Client: The target is a thioredoxin domain-containing protein from Bacteroidia: MKIRLQLLLFLALLLSIKLAEAQEIKTYNFNELEPIFHHQNDTTYVINFWAMWCKPCVEELPEFEDIRKDYSNQKVKVILISLDFGKNVTDRLTKFLERKDIHARVILLDDPDADSWIGKVDKNWDGALPATVIYKKDIREVFTRQISYDELAKSIDNLNKKMN

The starting design is an 80-residue minibinder: MTKEEFLRLYRKAKKVAEKEGLSAEVDRVYEEAIKNPDYTAQDLQRVFTRALLSARNASDEEKEAFLDLIQALIEKFEGR

Computed backbone of the complex, before any changes:
Amino acid sequence: MKIRLQLLLFLALLLSIKLAEAQEIKTYNFNELEPIFHHQNDTTYVINFWAMWCKPCVEELPEFEDIRKDYSNQKVKVILISLDFGKNVTDRLTKFLERKDIHARVILLDDPDADSWIGKVDKNWDGALPATVIYKKDIREVFTRQISYDELAKSIDNLNKKMN
Amino acid sequence: MTKEEFLRLYRKAKKVAEKEGLSAEVDRVYEEAIKNPDYTAQDLQRVFTRALLSARNASDEEKEAFLDLIQALIEKFEGR
Repeated sequence: MKIRLQLLLFLALLLSIKLAEAQEIKTYNFNELEPIFHHQNDTTYVINFWAMWCKPCVEELPEFEDIRKDYSNQKVKVILISLDFGKNVTDRLTKFLERKDIHARVILLDDPDADSWIGKVDKNWDGALPATVIYKKDIREVFTRQISYDELAKSIDNLNKKMN
Repeated sequence: MTKEEFLRLYRKAKKVAEKEGLSAEVDRVYEEAIKNPDYTAQDLQRVFTRALLSARNASDEEKEAFLDLIQALIEKFEGR
């Protein structure tokens, strides 16, 4: 009796730890988000704009997750910026990411003044999804199209080489 | 999707486009897409996505209706 109860409490604790590790999706306006594009450290940032309603965005999410996993022992950070909206959006995003097994960091951008911030991301970007910014310090590449794992890896490796 | 469902979504999305002053742009882009064999469904999505992101007076419900119209138009474009 006592050993079974201790086992159940231990299993409940393990489940609580798993739930506590679930990603909390923070909502930013662009002024709050903007610093992620301007870090001056040795990390290579892979920043992707996406939405659940954007089919080519959803199709490429596994490529970013694979990059996150494969580059986990290097200074590479993957950040997925969601442009989703509507009722219960953060709950819907959390469930979507769990179903897709995506563990990369997700930020929700909620800023209706898109004409003011799209150009601050990149002057040649018109807001089309998907879009990916890959940068290290002041060197950057921008892709305003669907991108493959091999293209991501090539861009990251090139930026890491330019460090020397 | 039925014709009646499509027309209902279109009317809802048109209200969003009119609020943001984008009705003519939406119509122009659609007409260009059906005339130009090089114009892709992704080009259509790009233009409408920018309009959607810039909509400051539309409710979330109106934005969702506009998004549903965009998706339906993309599906119809790809199916032709």

Where do they meet?

Consultant: Every structure and binding effect we discuss is a computational prediction, not a measurement. The binder's helix 3 lies across target Trp53, Leu83, Ile118 and the loop from Asp126 to Leu129, while helix 4 covers target Trp53 and Phe85. Charged target residues, including Lys55, Asp113 and Asp115, border this largely hydrophobic patch.

Client: The first binder mutant has Thr49 to Ser, Leu53 to Ile, Ser54 to Leu and Leu67 to Ile. How does it compare?

Consultant: It is expected to enhance affinity and becomes the reference, the design on which further edits are made and judged. In helix 3, Ser49 keeps threonine's contacts with target Trp53 and Leu129 and adds a hydrogen bond to the Leu129 backbone. Ile53 extends beyond target Leu83 to target Trp117 and Leu129. Leu54 rests on target Ala114, Asp115 and Ile118, where serine hardly reached. In helix 4, Ile67 keeps leucine's aromatic partners. Fuller packing and the new bond plausibly help, though no edit is isolated.

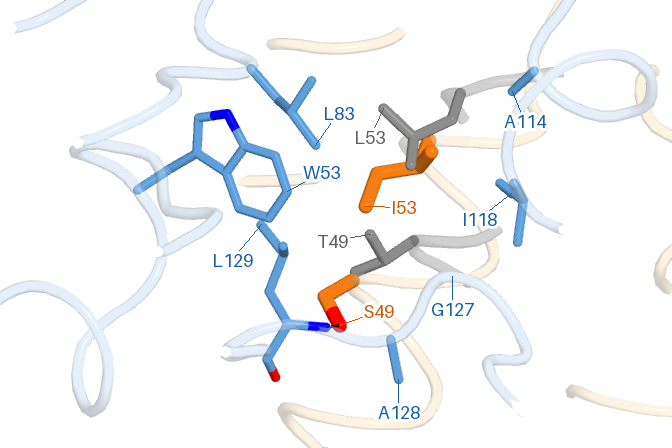
Leu53 to Ile and Thr49 to Ser near target Trp53, Leu83 and Leu129, with old side chains gray, new ones orange and target residues blue. Here and below, any dashes link polar atoms that lie close in one sampled model; only those that persist from model to model count as bonds in the text.

Client: What about Ser49 to Leu with Gln71 to Leu?

Consultant: Affinity is expected to fall sharply, so the reference stays. Ser49 bonded to the backbone of target Leu129, and Gln71, in helix 4, to that of target Trp53. Leucine's side chain can make neither bond, but the mutant has no reliable pose to confirm that explanation.

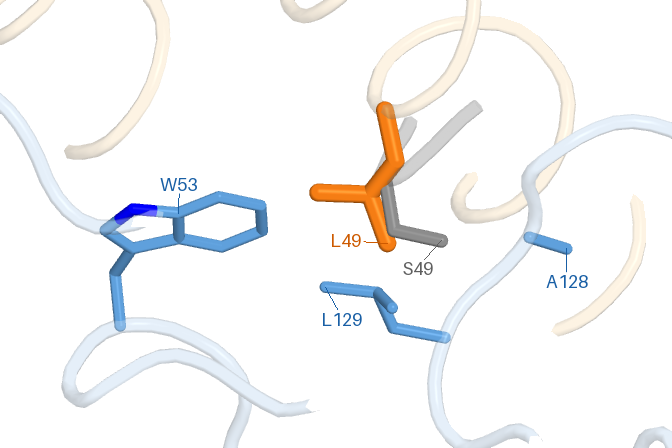
Ser49 to Leu beside target Trp53, Ala128 and Leu129.

Client: And Gln42 to Asn, Arg56 to Lys and Phe77 to Ile?

Consultant: Together they are expected to enhance affinity, and all are carried forward. In the loop after helix 3, Arg56 formed a salt bridge with target Asp113; lysine pairs with both Asp113 and Asp115. Asn42 gives up a hydrogen bond to target Gln146, and position 77 has no lasting contact either way. The added charge pairing may account for the gain.

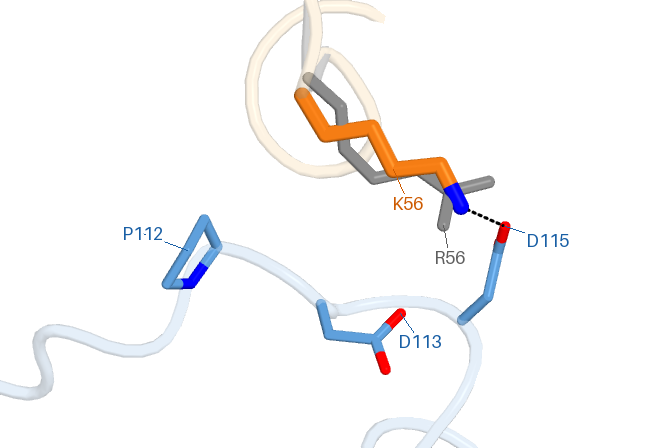
Arg56 to Lys beside target Asp113 and Asp115.

Client: How do Arg46 to Val and Ser49 to Asn fare?

Consultant: They are expected to reduce affinity. Arg46 lay against target Ala128 and hydrogen-bonded to the backbone of target Thr144, whereas valine only grazes that alanine. Asn49 still touches target Trp53 and Leu129, and now Cys54, but lacks serine's hydrogen bond. Either lost bond could matter.

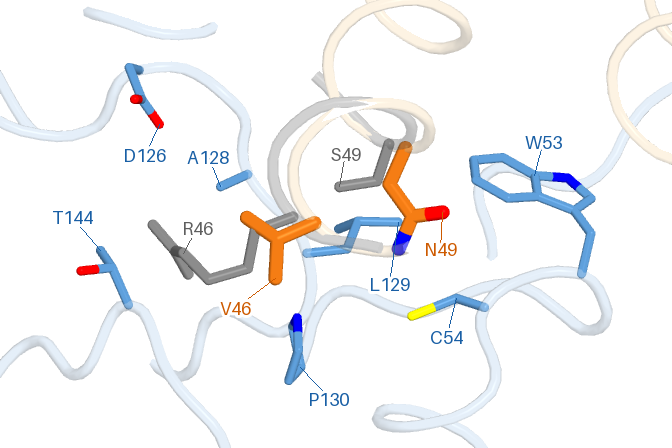
Ser49 to Asn and Arg46 to Val near target Trp53, Leu129 and Thr144.

Client: Take Gln45 to Lys, Ile53 to Val, Leu54 to Gln and Lys63 to Tyr.

Consultant: A large reduction in affinity is expected, and the binder cannot be placed with confidence. Previously, Gln45 touched target Cys54 and Pro56, Lys63 touched target Phe85, and Ile53 and Leu54 covered the patch around target Trp117 and Ile118. A smaller residue at 53 and a polar one at 54 might weaken that hydrophobic cover.

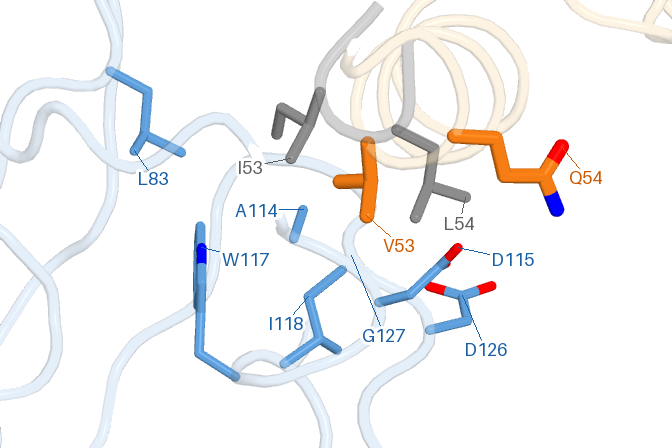
Ile53 to Val and Leu54 to Gln, laid onto the reference pose, near target Leu83, Trp117 and Ile118.

Client: What happens with Ser49 to Val, Ala58 to Leu and Asp60 to Pro?

Consultant: This mutant is expected to reduce affinity greatly. Val49 sits against target Trp53, Ala128 and Leu129 but has no hydroxyl for the backbone bond, and Ile53 loses target Leu129. Pro60, in helix 4, mostly gives up aspartate's contact with target Phe85 and Gly86. Loop position 58 stays off the interface.

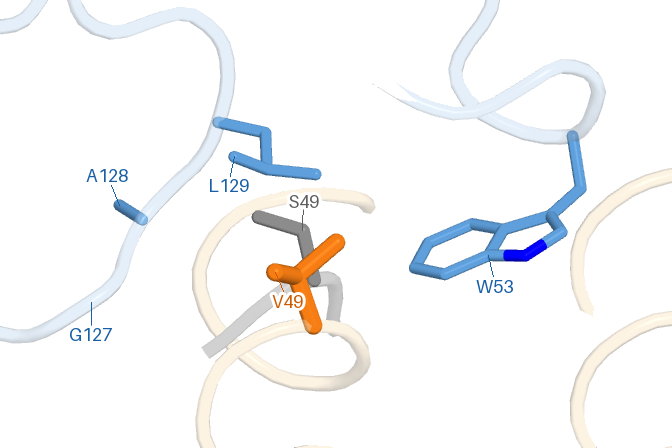
Ser49 to Val beside target Trp53, Ala128 and Leu129.

Client: And Ile67 to Leu alone?

Consultant: Expected affinity is essentially unchanged, and the reference keeps Ile67. Both isomers lie on target Trp53 and Phe85, so these rings seem to accept either branching pattern. This reversal also suggests that the first mutant's gain came from helix 3.

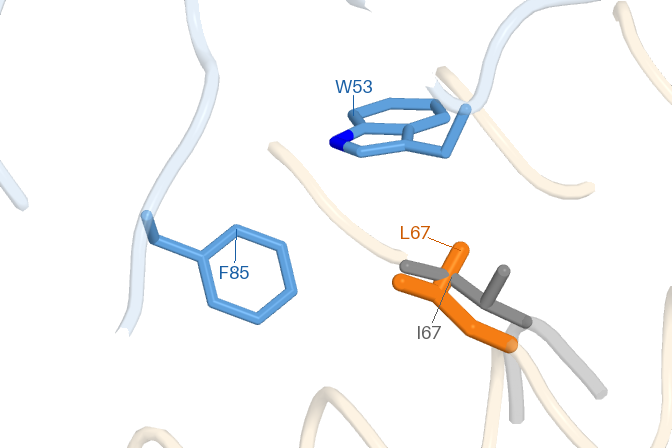
Ile67 to Leu beside target Trp53 and Phe85.

Client: What of Arg28 to Tyr, Gln45 to Leu, Ser49 to Val and Ile53 to Ala?

Consultant: They are expected to reduce affinity severely, with no dependable pose. Arg28, in helix 2, had no stable contact, and Gln45 touched target Cys54 and Pro56. Likelier causes are removing the Ser49 hydroxyl and trimming Ile53, which filled the space by target Leu83, Trp117 and Leu129.

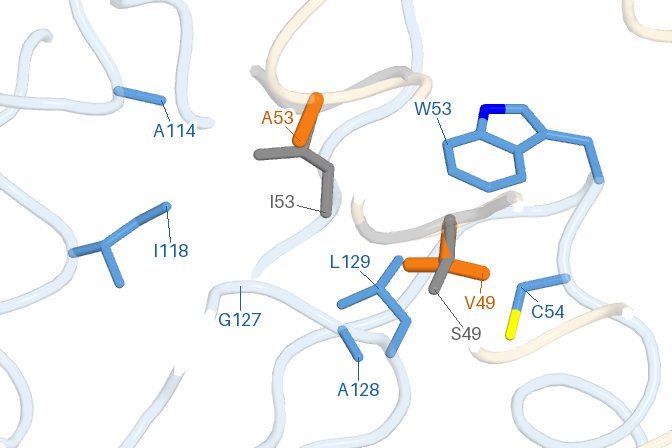
Ile53 to Ala and Ser49 to Val, laid onto the reference pose, near target Trp53, Ile118 and Leu129.

Client: And Gln45 to Ser by itself?

Consultant: That edit is expected to enhance affinity and joins the reference. Glutamine touched target Cys54 and Pro56; serine keeps only the proline, while binder Ala41 now meets target Lys55. A smaller side chain may let this part of helix 3 settle more comfortably.

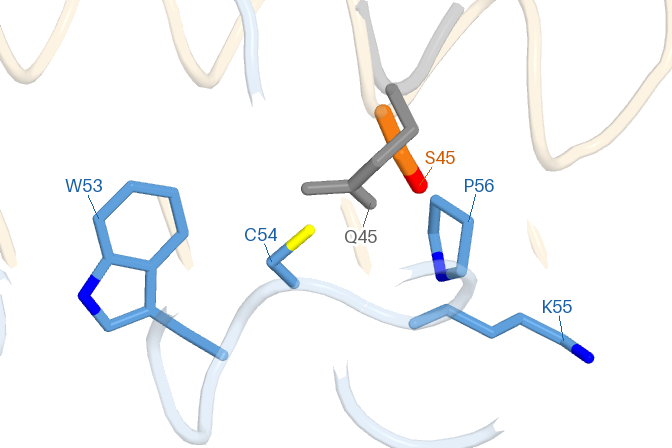
Gln45 to Ser beside target Cys54, Lys55 and Pro56.

Client: How about Ile67 to Val with Glu78 to Ile?

Consultant: Expected affinity drops steeply. Val67 still contacts target Trp53 and Phe85, but Ile78, near the end of helix 4, loses glutamate's salt bridge to target Lys55. That is the clearest loss, although valine's smaller bulk could contribute.

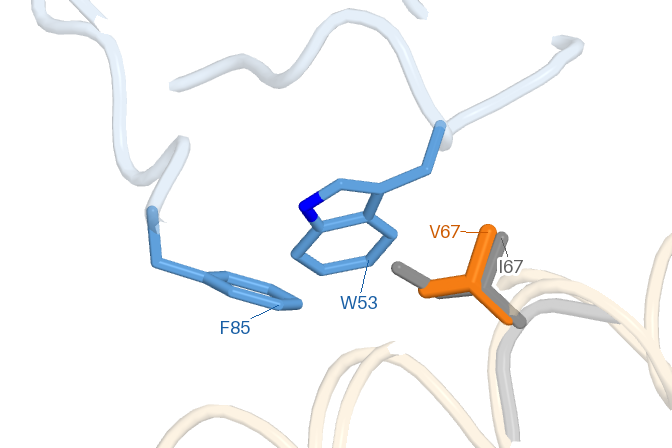
Ile67 to Val beside target Trp53 and Phe85.

Client: What do Ala13 to Ile and Gln71 to Asn do?

Consultant: The pair is expected to reduce affinity. Neither position holds a steady target contact in this reference or the mutant. Elsewhere, Leu54 loses target Ile118 and Lys56 gains target Pro112, so the effect may be indirect.

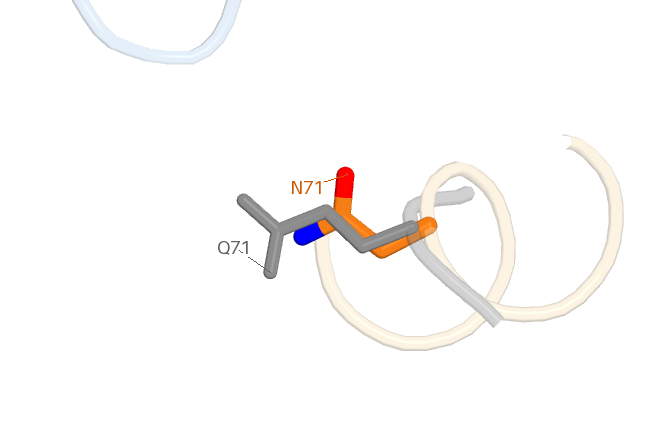
Gln71 to Asn, with no target residue close enough to draw.

Client: Consider Leu54 to Val, Lys56 to Asn, Ile67 to Val and Ile74 to Leu.

Consultant: Reduced affinity is expected. Val54 only brushes target Ala114 and Ile118, which leucine covered. Asn56 trades the salt bridges for hydrogen bonds to target Asp115 and the Ala114 backbone. Val67 keeps its aromatic partners, and Leu74 stays on target Lys55. Thinner packing and lost charge pairing may outweigh gains elsewhere, such as Asp60 bonding to the backbone of target Gly86.

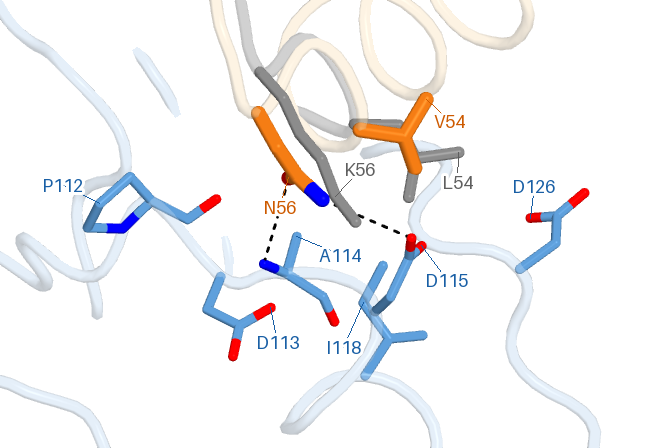
Lys56 to Asn and Leu54 to Val near target Ala114, Asp115 and Ile118.

Client: And Phe6 to Lys, Lys12 to Val and Glu20 to Asp?

Consultant: These are expected to reduce affinity. All lie in helix 1, off the interface, and Asn42 even gains a hydrogen bond to target Glu59, so contacts do not explain the result. Replacing phenylalanine with a charge might disturb the binder's own fold.

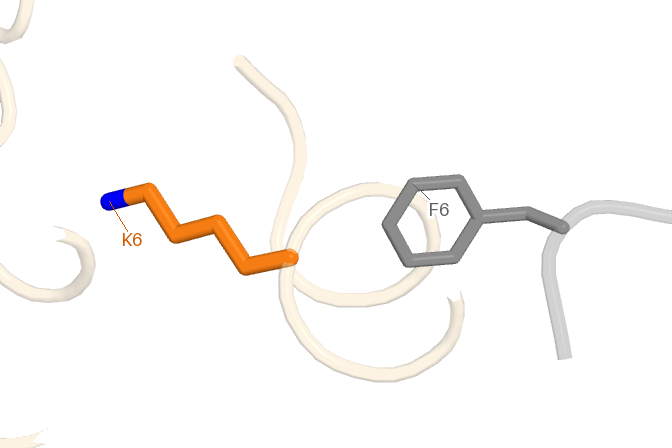
Phe6 to Lys, with the reference binder laid onto the new pose and no target residue nearby.

Client: What about Arg8 to Glu?

Consultant: No appreciable change in affinity is expected, and Arg8 stays. Neither side chain engages the target from this helix 1 position, which probably explains why reversing the charge is tolerated.

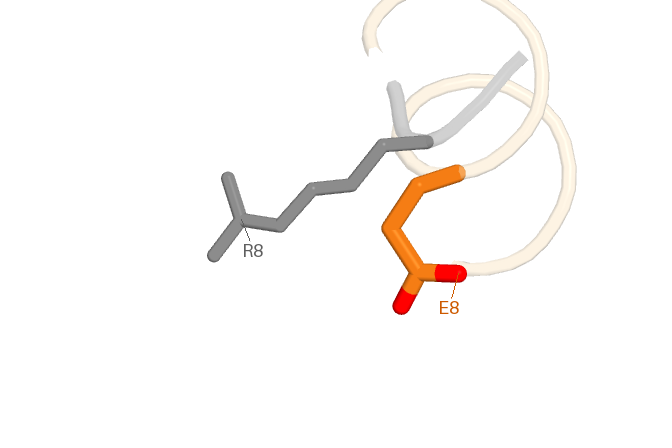
Arg8 to Glu, with no target residue within drawing range.

Client: How does Ala58 to Leu with Gln71 to Asn compare?

Consultant: It is expected to enhance affinity and becomes the reference. Neither position has a persistent target contact before or after, and Ala41 loses target Lys55, so the interface offers no explanation. Each edit appeared earlier in a less favorable mutant, which shows why a group's result cannot be assigned to each member.

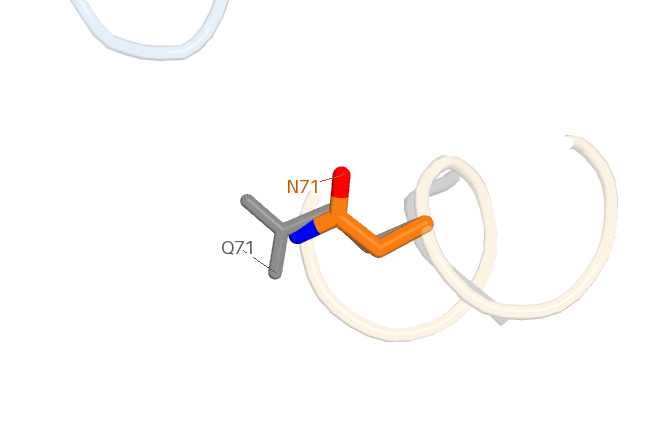
Gln71 to Asn, with no target residue near enough to show.

Client: And Lys56 to Ala?

Consultant: This edit is expected to reduce affinity. Lysine's salt bridge to target Asp115 disappears, and alanine merely skims target Pro112. As a lone edit, it supports the value of a long, positive side chain beside this acidic stretch.

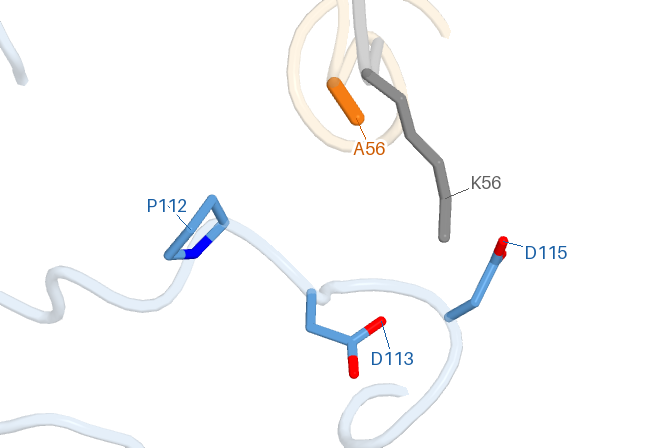
Lys56 to Ala beside target Pro112, Asp113 and Asp115.

Client: What about Ser45 to Glu, Ile53 to Ala and Lys56 to Arg?

Consultant: They are expected to reduce affinity greatly. Ala53 no longer reaches target Leu83, Trp117 or Leu129. Glu45 adds target Cys54 to its contacts, much like the earlier glutamine, and Ile74 loses target Lys55. Arg56 bridges target Asp113 and Asp115, apparently without making up for the lost packing.

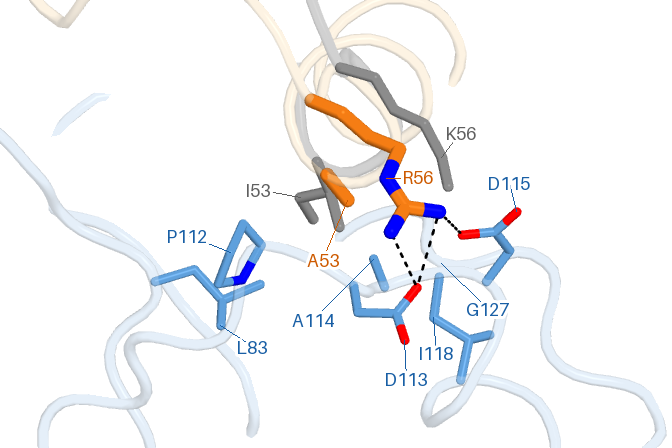
Ile53 to Ala and Lys56 to Arg near target Leu83, Asp113 and Asp115.

Client: And Ser49 to Val, Lys56 to Arg, Ile74 to Leu and Glu78 to Ala?

Consultant: Affinity is expected to fall a long way, and no trustworthy pose emerges. Arg56 and Leu74 preserve the character of the residues that met target Asp115 and Lys55. Val49, however, cannot make serine's bond to target Leu129, nor Ala78 the salt bridge to target Lys55, so those edits are the stronger suspects.

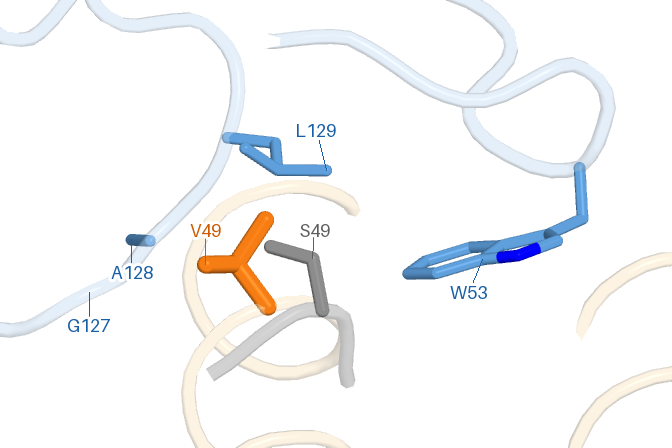
Ser49 to Val, laid onto the reference pose, beside target Trp53 and Leu129.

Client: Which design comes out best overall?

Consultant: The reference that gained Leu58 and Asn71: MTKEEFLRLYRKAKKVAEKEGLSAEVDRVYEEAIKNPDYTANDLSRVFSRALILAKNLSDEEKEAFIDLINALIEKIEGR

It also carries Asn42, Ser45, Ser49, Ile53, Leu54, Lys56, Ile67 and Ile77. Its interface is confidently modelled, and its expected affinity is far above the starting design's.

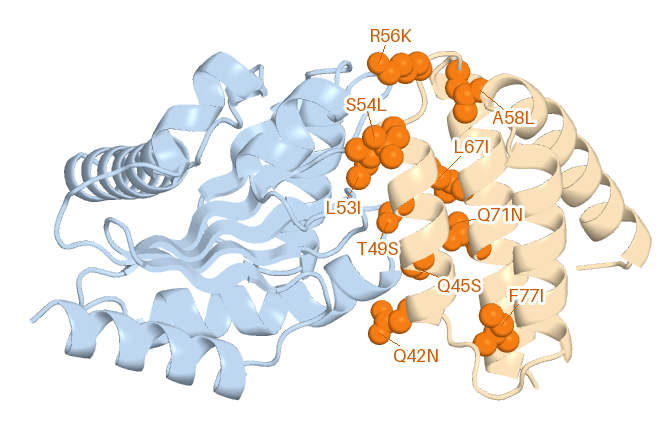
The final complex, with the target pale blue, the binder pale orange and side chains that differ from the start as orange spheres.

Client: So what does this target want from a binder?

Consultant: Along helix 3, the predictions favor small serines at 45 and 49, the latter bonding to the backbone of target Leu129, and bulky aliphatic residues at 53 and 54 over target Leu83, Trp117 and Ile118. Arg46 reaches the backbone of target Thr144, and Arg50 pairs with target Asp126. At 67, isoleucine or leucine suits target Trp53 and Phe85. Around the rim, they favor complementary charges: Lys56 for target Asp115 and Glu78 for target Lys55.

They argue against larger or nonpolar residues at 49, smaller ones at 46, 53 or 54, and uncharged ones at 56 or 78. Of those cautions, only the one at 56 rests on a lone edit; the others are inferred from combinations.